The starting design is a nanobody modelled against a CdiI immunity protein domain-containing protein from Burkholderiaceae.

Target: MIDESEYPEFHVLFGAYLNQDSEYWGETVDEIVSCFKRDSSPEEIQATLAEIDKFKKETAENLDEIFSETYGFNFDPILWGYTTESFFEELRRLLRE

Starting design: EVQLVESGGGVVQPGGSLRLSCAASGFTFRYYIMSWVRQAPGKGPEWVSSIIPVRGIILYADSVKGRFTISRDNSKNTLYLQMNSLRPEDTALYYCAKEAHFSGRAQYSSQGTLVTVSS

Co-folded model of the target and the binder:
Amino acid sequence: MIDESEYPEFHVLFGAYLNQDSEYWGETVDEIVSCFKRDSSPEEIQATLAEIDKFKKETAENLDEIFSETYGFNFDPILWGYTTESFFEELRRLLRE
Amino acid sequence: EVQLVESGGGVVQPGGSLRLSCAASGFTFRYYIMSWVRQAPGKGPEWVSSIIPVRGIILYADSVKGRFTISRDNSKNTLYLQMNSLRPEDTALYYCAKEAHFSGRAQYSSQGTLVTVSS
């Protein structure tokens, strides 16, 4: 079981940017994450990167299942052409640009 | 267990002001994005404003920008909406909600608070 309060940056990302109303920000993950980055400090971007690593470590082989249970109502990577793993790799790449 | 109770609505004339409150319980208020959404009689819901924690980012619908101010007091677990220069089209039932709902579609567990703007 994941404690969502330990992932405040994910809460912002999936609660306000990559959510069911994400067209407010853009049409692609790239465009939406660009808005998230614009609204974030360098420290907040690094914290988001750290949360990716923490989430993958805590979920281990159950990554897809736990991500879907925790954030899947807001954001489903498959609908955007990703697996959960490939989405996190793309997110990491975008955050580091 | 999440409970949100809105208050502060009433009847005012055009150009008037009201301050809405939303008392929150059942979750760690300071960690969550909070929003105001309104629904005019016979119409669909409309997102009004959101406040994003940690970053202090505040977002407004174009229809209220410059007239409404969202704020929060984490020590009181309370969300606020200061509404100035009210217009008849602001007449609606106002709800607070957890998370950002730019379409206005959310699960509302409260009765909301009614704002009526008329001469």

Numbering is sequential along each chain, not by an antibody scheme, and residues are the binder's unless marked as the target's. The nanobody's first binding loop lies along the target's helical stretch from Ser5 to Ala16. The second points Arg55 at an acidic patch, and the third reaches target Asn19, Asp21, Tyr24 and Trp25. All structures and binding effects here are computed predictions, not laboratory measurements.

Round 1. Val54 grazes target Glu9 and Glu44. Is Val54Gly likely to reinforce the interaction?

Prediction: No, binding is likely left as it is. Glycine still brushes target Glu44, and the valine side chain apparently contributes little. The starting design remains the running best.

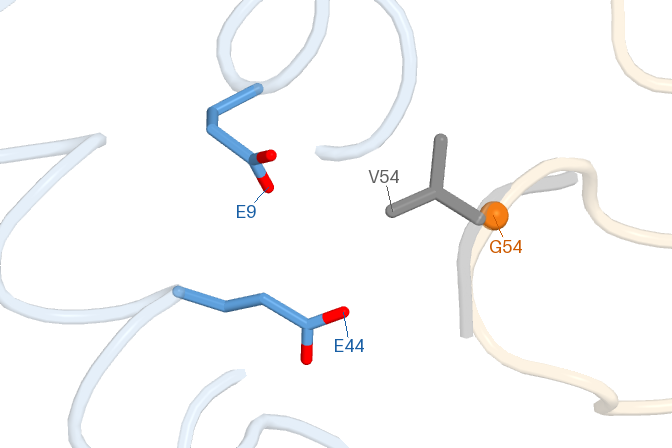
Val54Gly near target Glu9 and Glu44, with the old side chain gray, the new one orange and target residues blue. Each close-up shows one of several predicted models, with close polar atoms joined by dashes; the discussion ignores those that don't recur across predictions.

Round 2. Ile33 rests against target His11, Gly15 and Ala16, with a backbone hydrogen bond to that histidine. Would Ile33Asn be preferred over the running best?

Prediction: No, the running best is expected to bind better. The variant has no reliable placement, but a polar amide plausibly suits this largely nonpolar patch poorly.

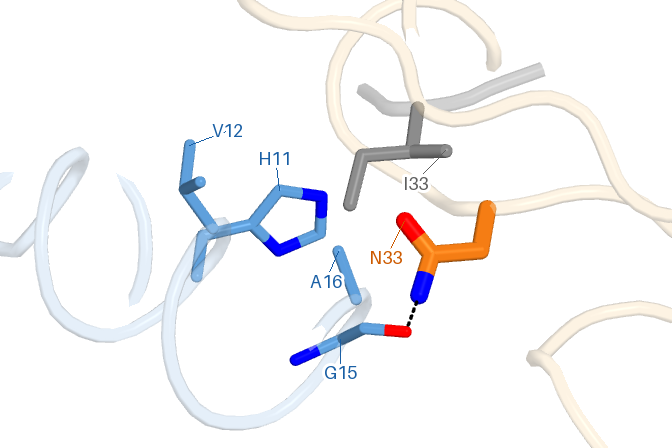
Ile33Asn beside target His11, Val12, Gly15 and Ala16.

Round 3. Ile57 touches target Asp39, Ala100 sits on target Ala16 with backbone hydrogen bonds to target Gly15 and Asn19, and Ser103 hydrogen-bonds to target Asp21. Is Ile57Tyr/Ala100Pro/Ser103Tyr worth making?

Prediction: Probably not; binding is predicted to fall, and the pose is uncertain. Proline cannot donate a backbone hydrogen bond and the tyrosines add bulk, but these possible causes cannot be separated.

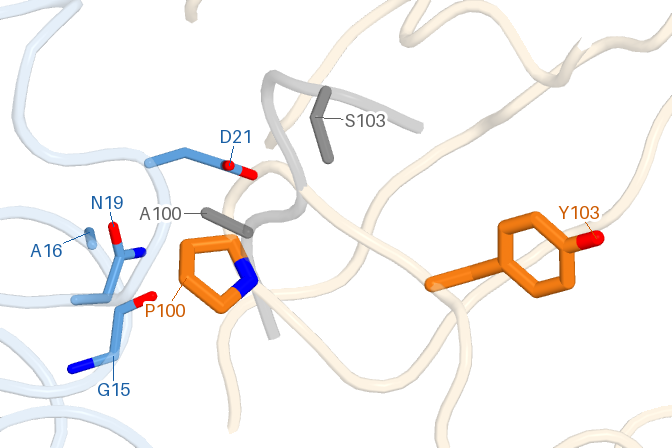
Ala100Pro and Ser103Tyr laid onto the earlier pose, with target Gly15, Ala16, Asn19 and Asp21.

Round 4. Tyr31 leans on target Ser5. Is Tyr31Pro predicted to bind more strongly?

Prediction: No, it appears to bind more weakly. No dependable pose emerges. Proline may bend the loop unfavorably or lack the necessary reach.

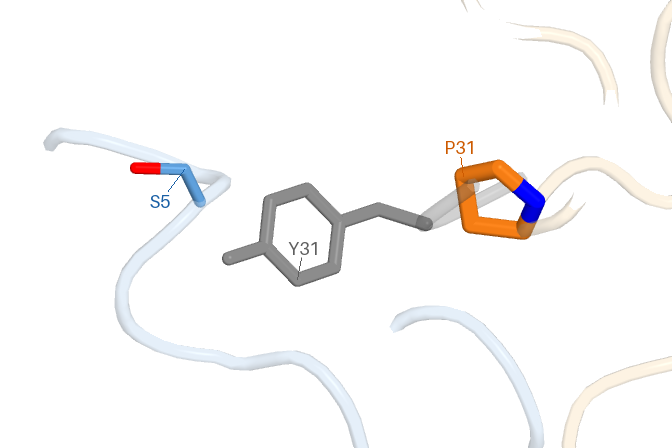
Tyr31Pro beside target Ser5.

Round 5. Tyr32 touches target His11, Ile33 covers target His11, Gly15 and Ala16, and Ile57 meets target Asp39. Is Tyr32Ser/Ile33Ala/Ile57Val going to bind worse?

Prediction: No, it is modelled to bind better and becomes the running best. Ser32 makes no steady contact, Ala33 only skims target Gly15 and Ala16, and Val57 keeps target Asp39. Tyr31 gains target Pro8, while Ile52 trades target Val12 for target Ala16 and Trp25. Smaller side chains may let the loops settle differently, though no single substitution can be credited.

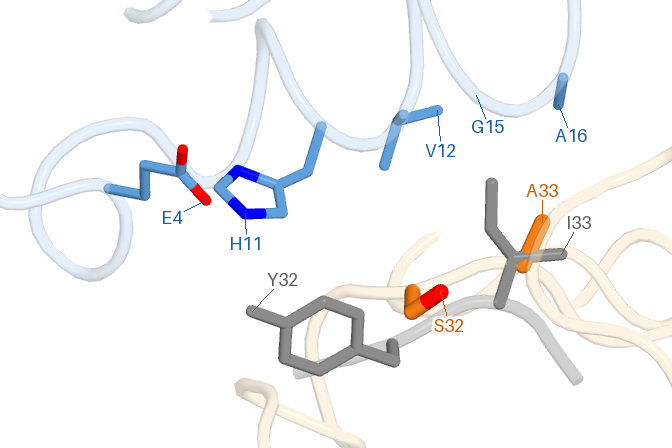
Tyr32Ser and Ile33Ala with target Glu4, His11, Val12, Gly15 and Ala16.

Round 6. Val54 now grazes only target Glu44. Is Val54Gly likely to reinforce the interaction in this setting?

Prediction: Yes, a large gain is expected, making this the running best. Glycine hardly touches target Glu44, but Pro53 gains target Val12, while Arg55 loses target Phe36. Since the same substitution is neutral in round 1, glycine's small size or flexibility may help only once the surrounding loops have shifted.

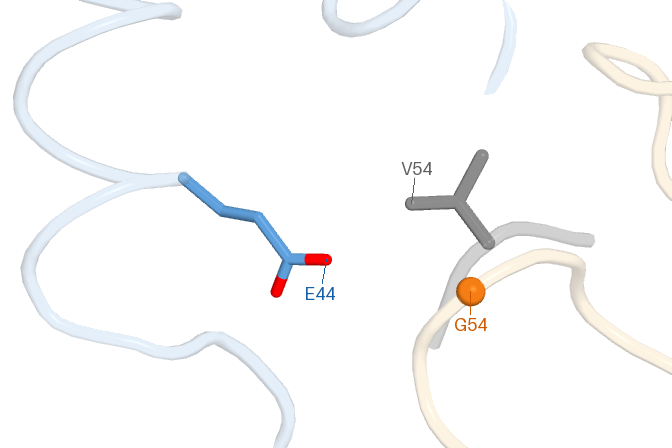
Val54Gly beside target Glu44.

Round 7. Phe102 lies against target Asp21, Tyr24 and Trp25, with a backbone hydrogen bond to the aspartate. Would Phe102Val be preferred over the running best?

Prediction: No, the running best is computed to bind far better. The variant finds no convincing pose. Valine probably cannot replace a broad ring against two aromatic side chains.

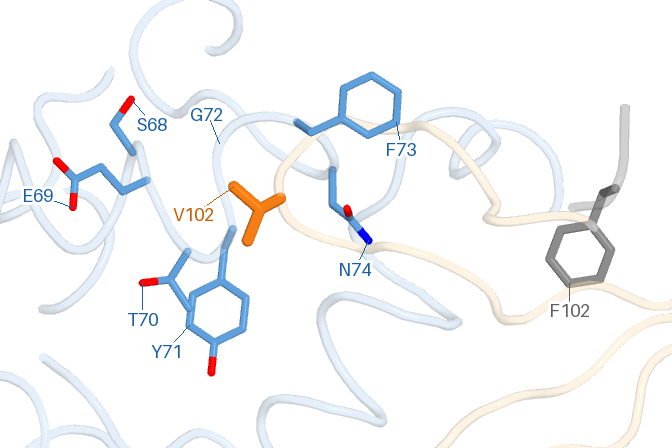
Phe102Val laid onto the earlier pose, with target Ser68 through Asn74.

Round 8. Tyr31 contacts target Pro8 and His11. Is Tyr31Phe worth making?

Prediction: Not for binding; no change is expected, so tyrosine stays. Phenylalanine keeps both contacts and adds target Ser5, suggesting that the hydroxyl is dispensable.

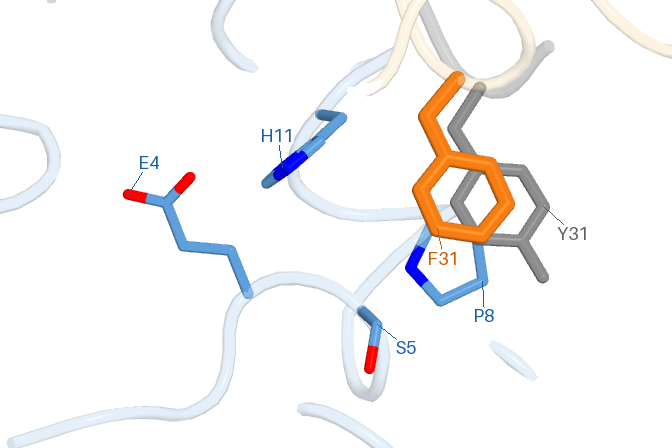
Tyr31Phe with target Glu4, Ser5, Pro8 and His11.

Round 9. Tyr31Leu replaces that same ring on target Pro8 and His11. Is it predicted to bind more strongly?

Prediction: No, it appears comparable and is not carried forward. Leucine touches target Ser5, Pro8 and His11, and Arg55 regains target Phe36. Nonpolar bulk seems sufficient here, even without a ring.

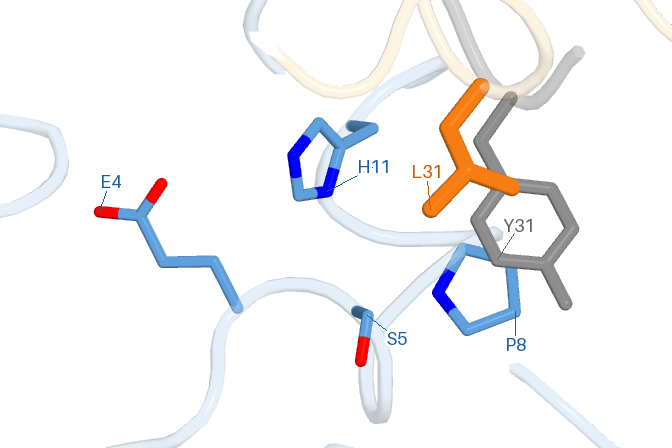
Tyr31Leu with target Glu4, Ser5, Pro8 and His11.

Round 10. Val57 meets target Asp39, Leu59 rests on target Tyr24 and Trp25, and Ser103 hydrogen-bonds to target Asp21. Is Val57Asn/Leu59Ile/Ser103Arg going to bind worse?

Prediction: Yes, far worse binding is predicted, with no trustworthy pose. Arginine may be too long for serine's place despite its complementary charge, though either other substitution could be responsible.

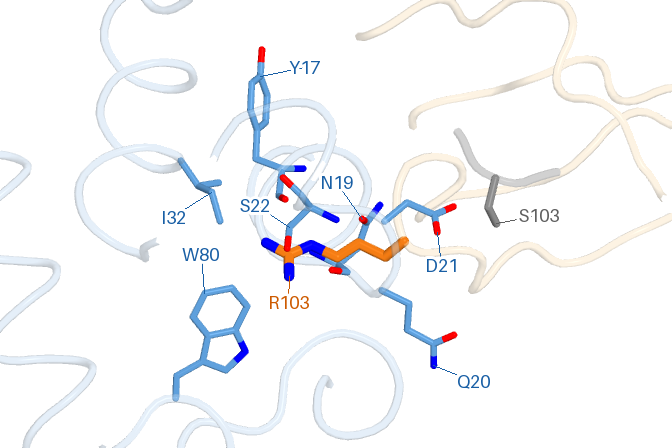
Ser103Arg laid onto the earlier pose, with target residues including Asn19, Gln20 and Asp21.

Round 11. Tyr31 touches target Pro8 and His11, Val57 meets target Asp39, and Phe102 covers target Asp21, Tyr24 and Trp25. Is Tyr31Ile/Val57Asn/Phe102Glu likely to reinforce the interaction?

Prediction: No, it is likely to undermine it severely. The pose is unresolved. Replacing a ring with a negative charge beside target Asp21 is a plausible cause, but is not tested alone.

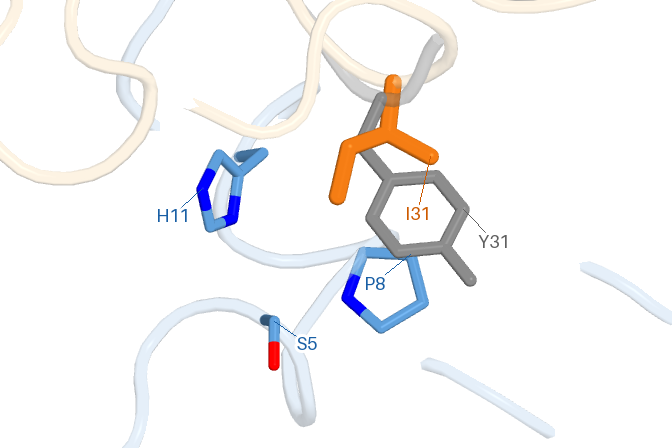
Tyr31Ile laid onto the earlier pose, with target Ser5, Pro8 and His11.

Round 12. Ala100 nestles against target Ala16, its backbone hydrogen-bonded to target Gly15 and Asn19. Would Ala100Tyr be preferred over the running best?

Prediction: No, the running best is expected to bind far better. The variant cannot be placed reliably. Where the two backbones come this close, there is probably no room for a ring.

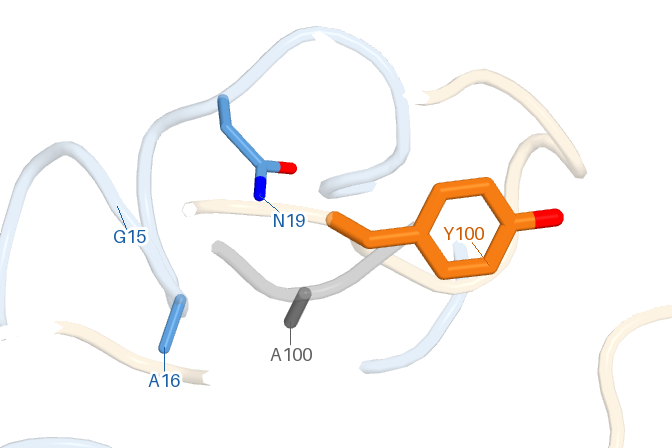
Ala100Tyr laid onto the earlier pose, with target Gly15, Ala16 and Asn19.

Round 13. Phe102Thr replaces the ring that meets target Asp21, Tyr24 and Trp25. Is it worth making?

Prediction: Probably not; binding is predicted to fall steeply, and no clear pose results. Like valine, threonine is short and branched, and presumably leaves the aromatic patch uncovered.

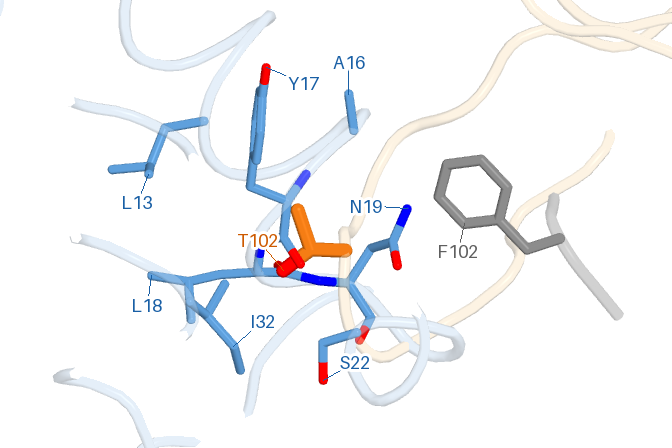
Phe102Thr laid onto the earlier pose, with target residues including Ala16, Tyr17 and Asn19.

Round 14. Thr28 grazes target Ser5, Tyr31 contacts target Pro8 and His11, and Phe102 lies on target Asp21, Tyr24 and Trp25. Is Thr28Gln/Tyr31Asp/Phe102His predicted to bind more strongly?

Prediction: No, it appears to bind far more weakly, with its placement in doubt. Two packing side chains become more polar, which may explain the loss, although their shares are unknown.

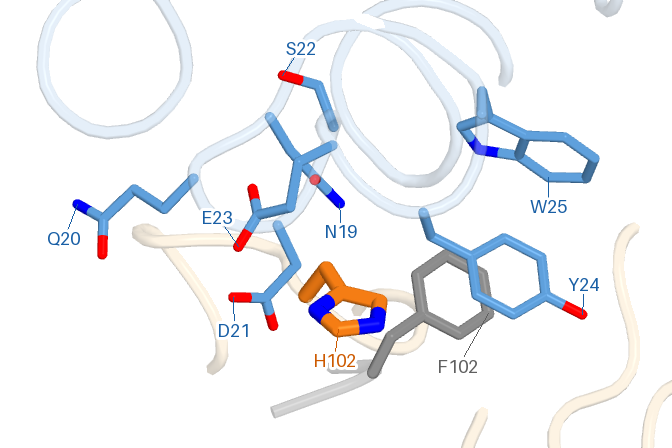
Phe102His laid onto the earlier pose, with target Asn19 through Trp25.

Round 15. Tyr31 still rests on target Pro8 and His11. Is Tyr31Arg going to bind worse?

Prediction: Yes, modelled binding is weaker. Arginine keeps target Pro8 but loses target His11. A charged, flexible chain seems to cover this surface less well than tyrosine, phenylalanine or leucine.

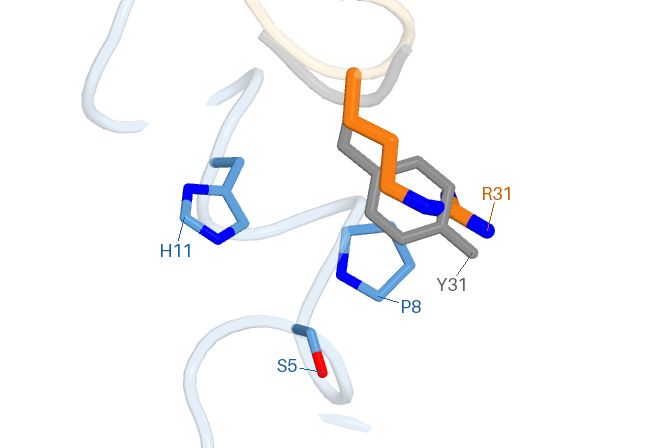
Tyr31Arg with target Ser5, Pro8 and His11.

Round 16. Ala33 just brushes target Ala16. Is Ala33Pro likely to reinforce the interaction?

Prediction: Yes, it is likely reinforced, and this becomes the running best. Proline presses against target Gly15 and Ala16. Its compact nonpolar ring probably fills the space over these small residues and may also steady the loop.

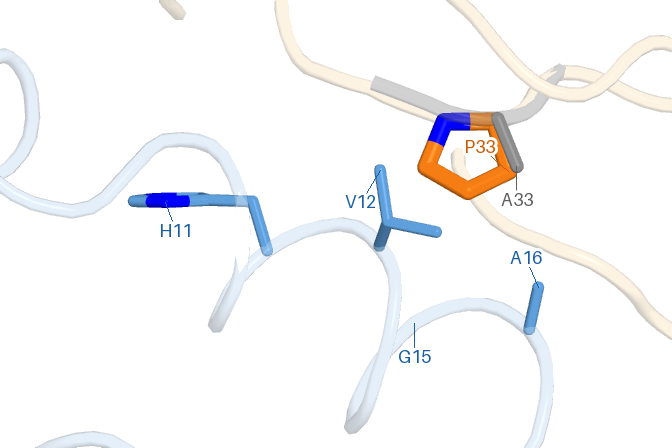
Ala33Pro with target His11, Val12, Gly15 and Ala16.

Round 17. Arg55 forms salt bridges with target Glu9 and Glu44, hydrogen-bonds to target Ser40 and touches target Val12 and Asp39. Gly54 skims target Glu44, and Leu59 rests on target Tyr24 and Trp25. Would Gly54Leu/Arg55Glu/Leu59Ile be preferred over the running best?

Prediction: No, the running best is computed to bind far better. The variant has no credible pose. Repulsion between glutamates is a likely cause, though the other substitutions may contribute.

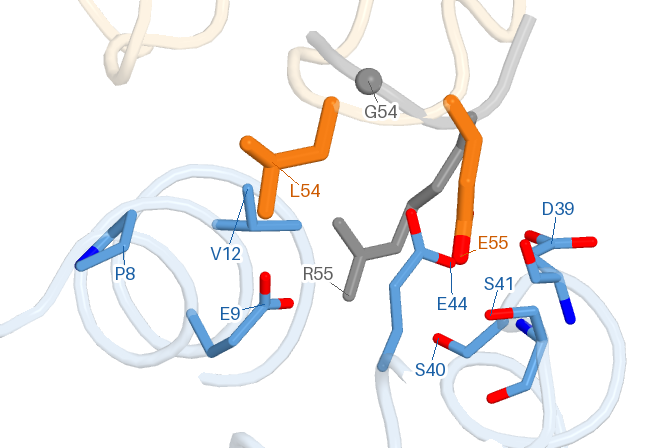
Gly54Leu and Arg55Glu laid onto the earlier pose, with target residues including Glu9, Ser40 and Glu44.

Round 18. Phe27 grazes target Glu4, Ile52 sits on target Ala16 and Tyr17, and Ser103 hydrogen-bonds to target Asp21. Is Phe27Asp/Ile52Leu/Ser103Thr worth making?

Prediction: Probably not; binding is predicted to fall. Leu52 and Thr103 preserve the old contacts, and threonine adds packing against target Asp21. Asp27 makes no lasting contact, and Arg55 loses target Asp39. These small shifts do not clearly explain the result.

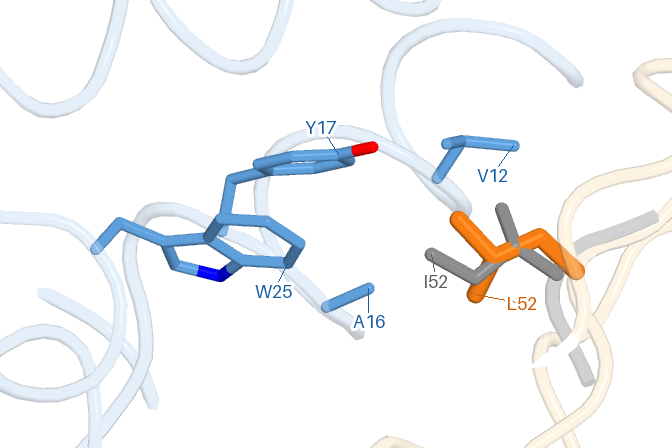
Ile52Leu with target Val12, Ala16, Tyr17 and Trp25.

The best design overall comes from round 16. It carries Tyr32Ser/Ile33Pro/Val54Gly/Ile57Val and is predicted to bind far better than the start, with a confidently modelled interface.

Final design: EVQLVESGGGVVQPGGSLRLSCAASGFTFRYSPMSWVRQAPGKGPEWVSSIIPGRGVILYADSVKGRFTISRDNSKNTLYLQMNSLRPEDTALYYCAKEAHFSGRAQYSSQGTLVTVSS

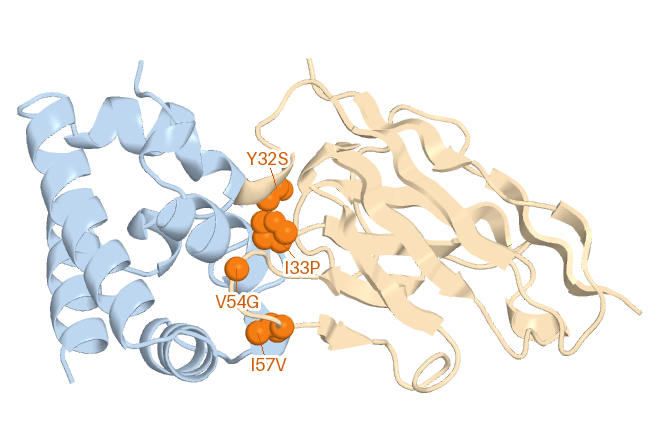
The final complex, with the target pale blue, the binder pale orange and side chains that differ from the start as orange spheres.

Against this target, the predictions favor a close-fitting third loop: small Ala100 where the backbones pair, and Phe102 against target Tyr24 and Trp25. They also favor Ser103 hydrogen-bonding to target Asp21, Arg55 bridging target Glu9 and Glu44, and nonpolar packing from Ile52, Val57 and Leu59, although that evidence comes only from contacts and combined substitutions. Position 31 accepts tyrosine, phenylalanine or leucine, proline suits position 33, and glycine helps at 54 once positions 32, 33 and 57 carry smaller residues.

The predictions disfavor bulk at 100, short branched side chains at 102, asparagine at 33, and proline or arginine at 31. More tentatively, they argue against placing negative charge beside the target's acidic residues.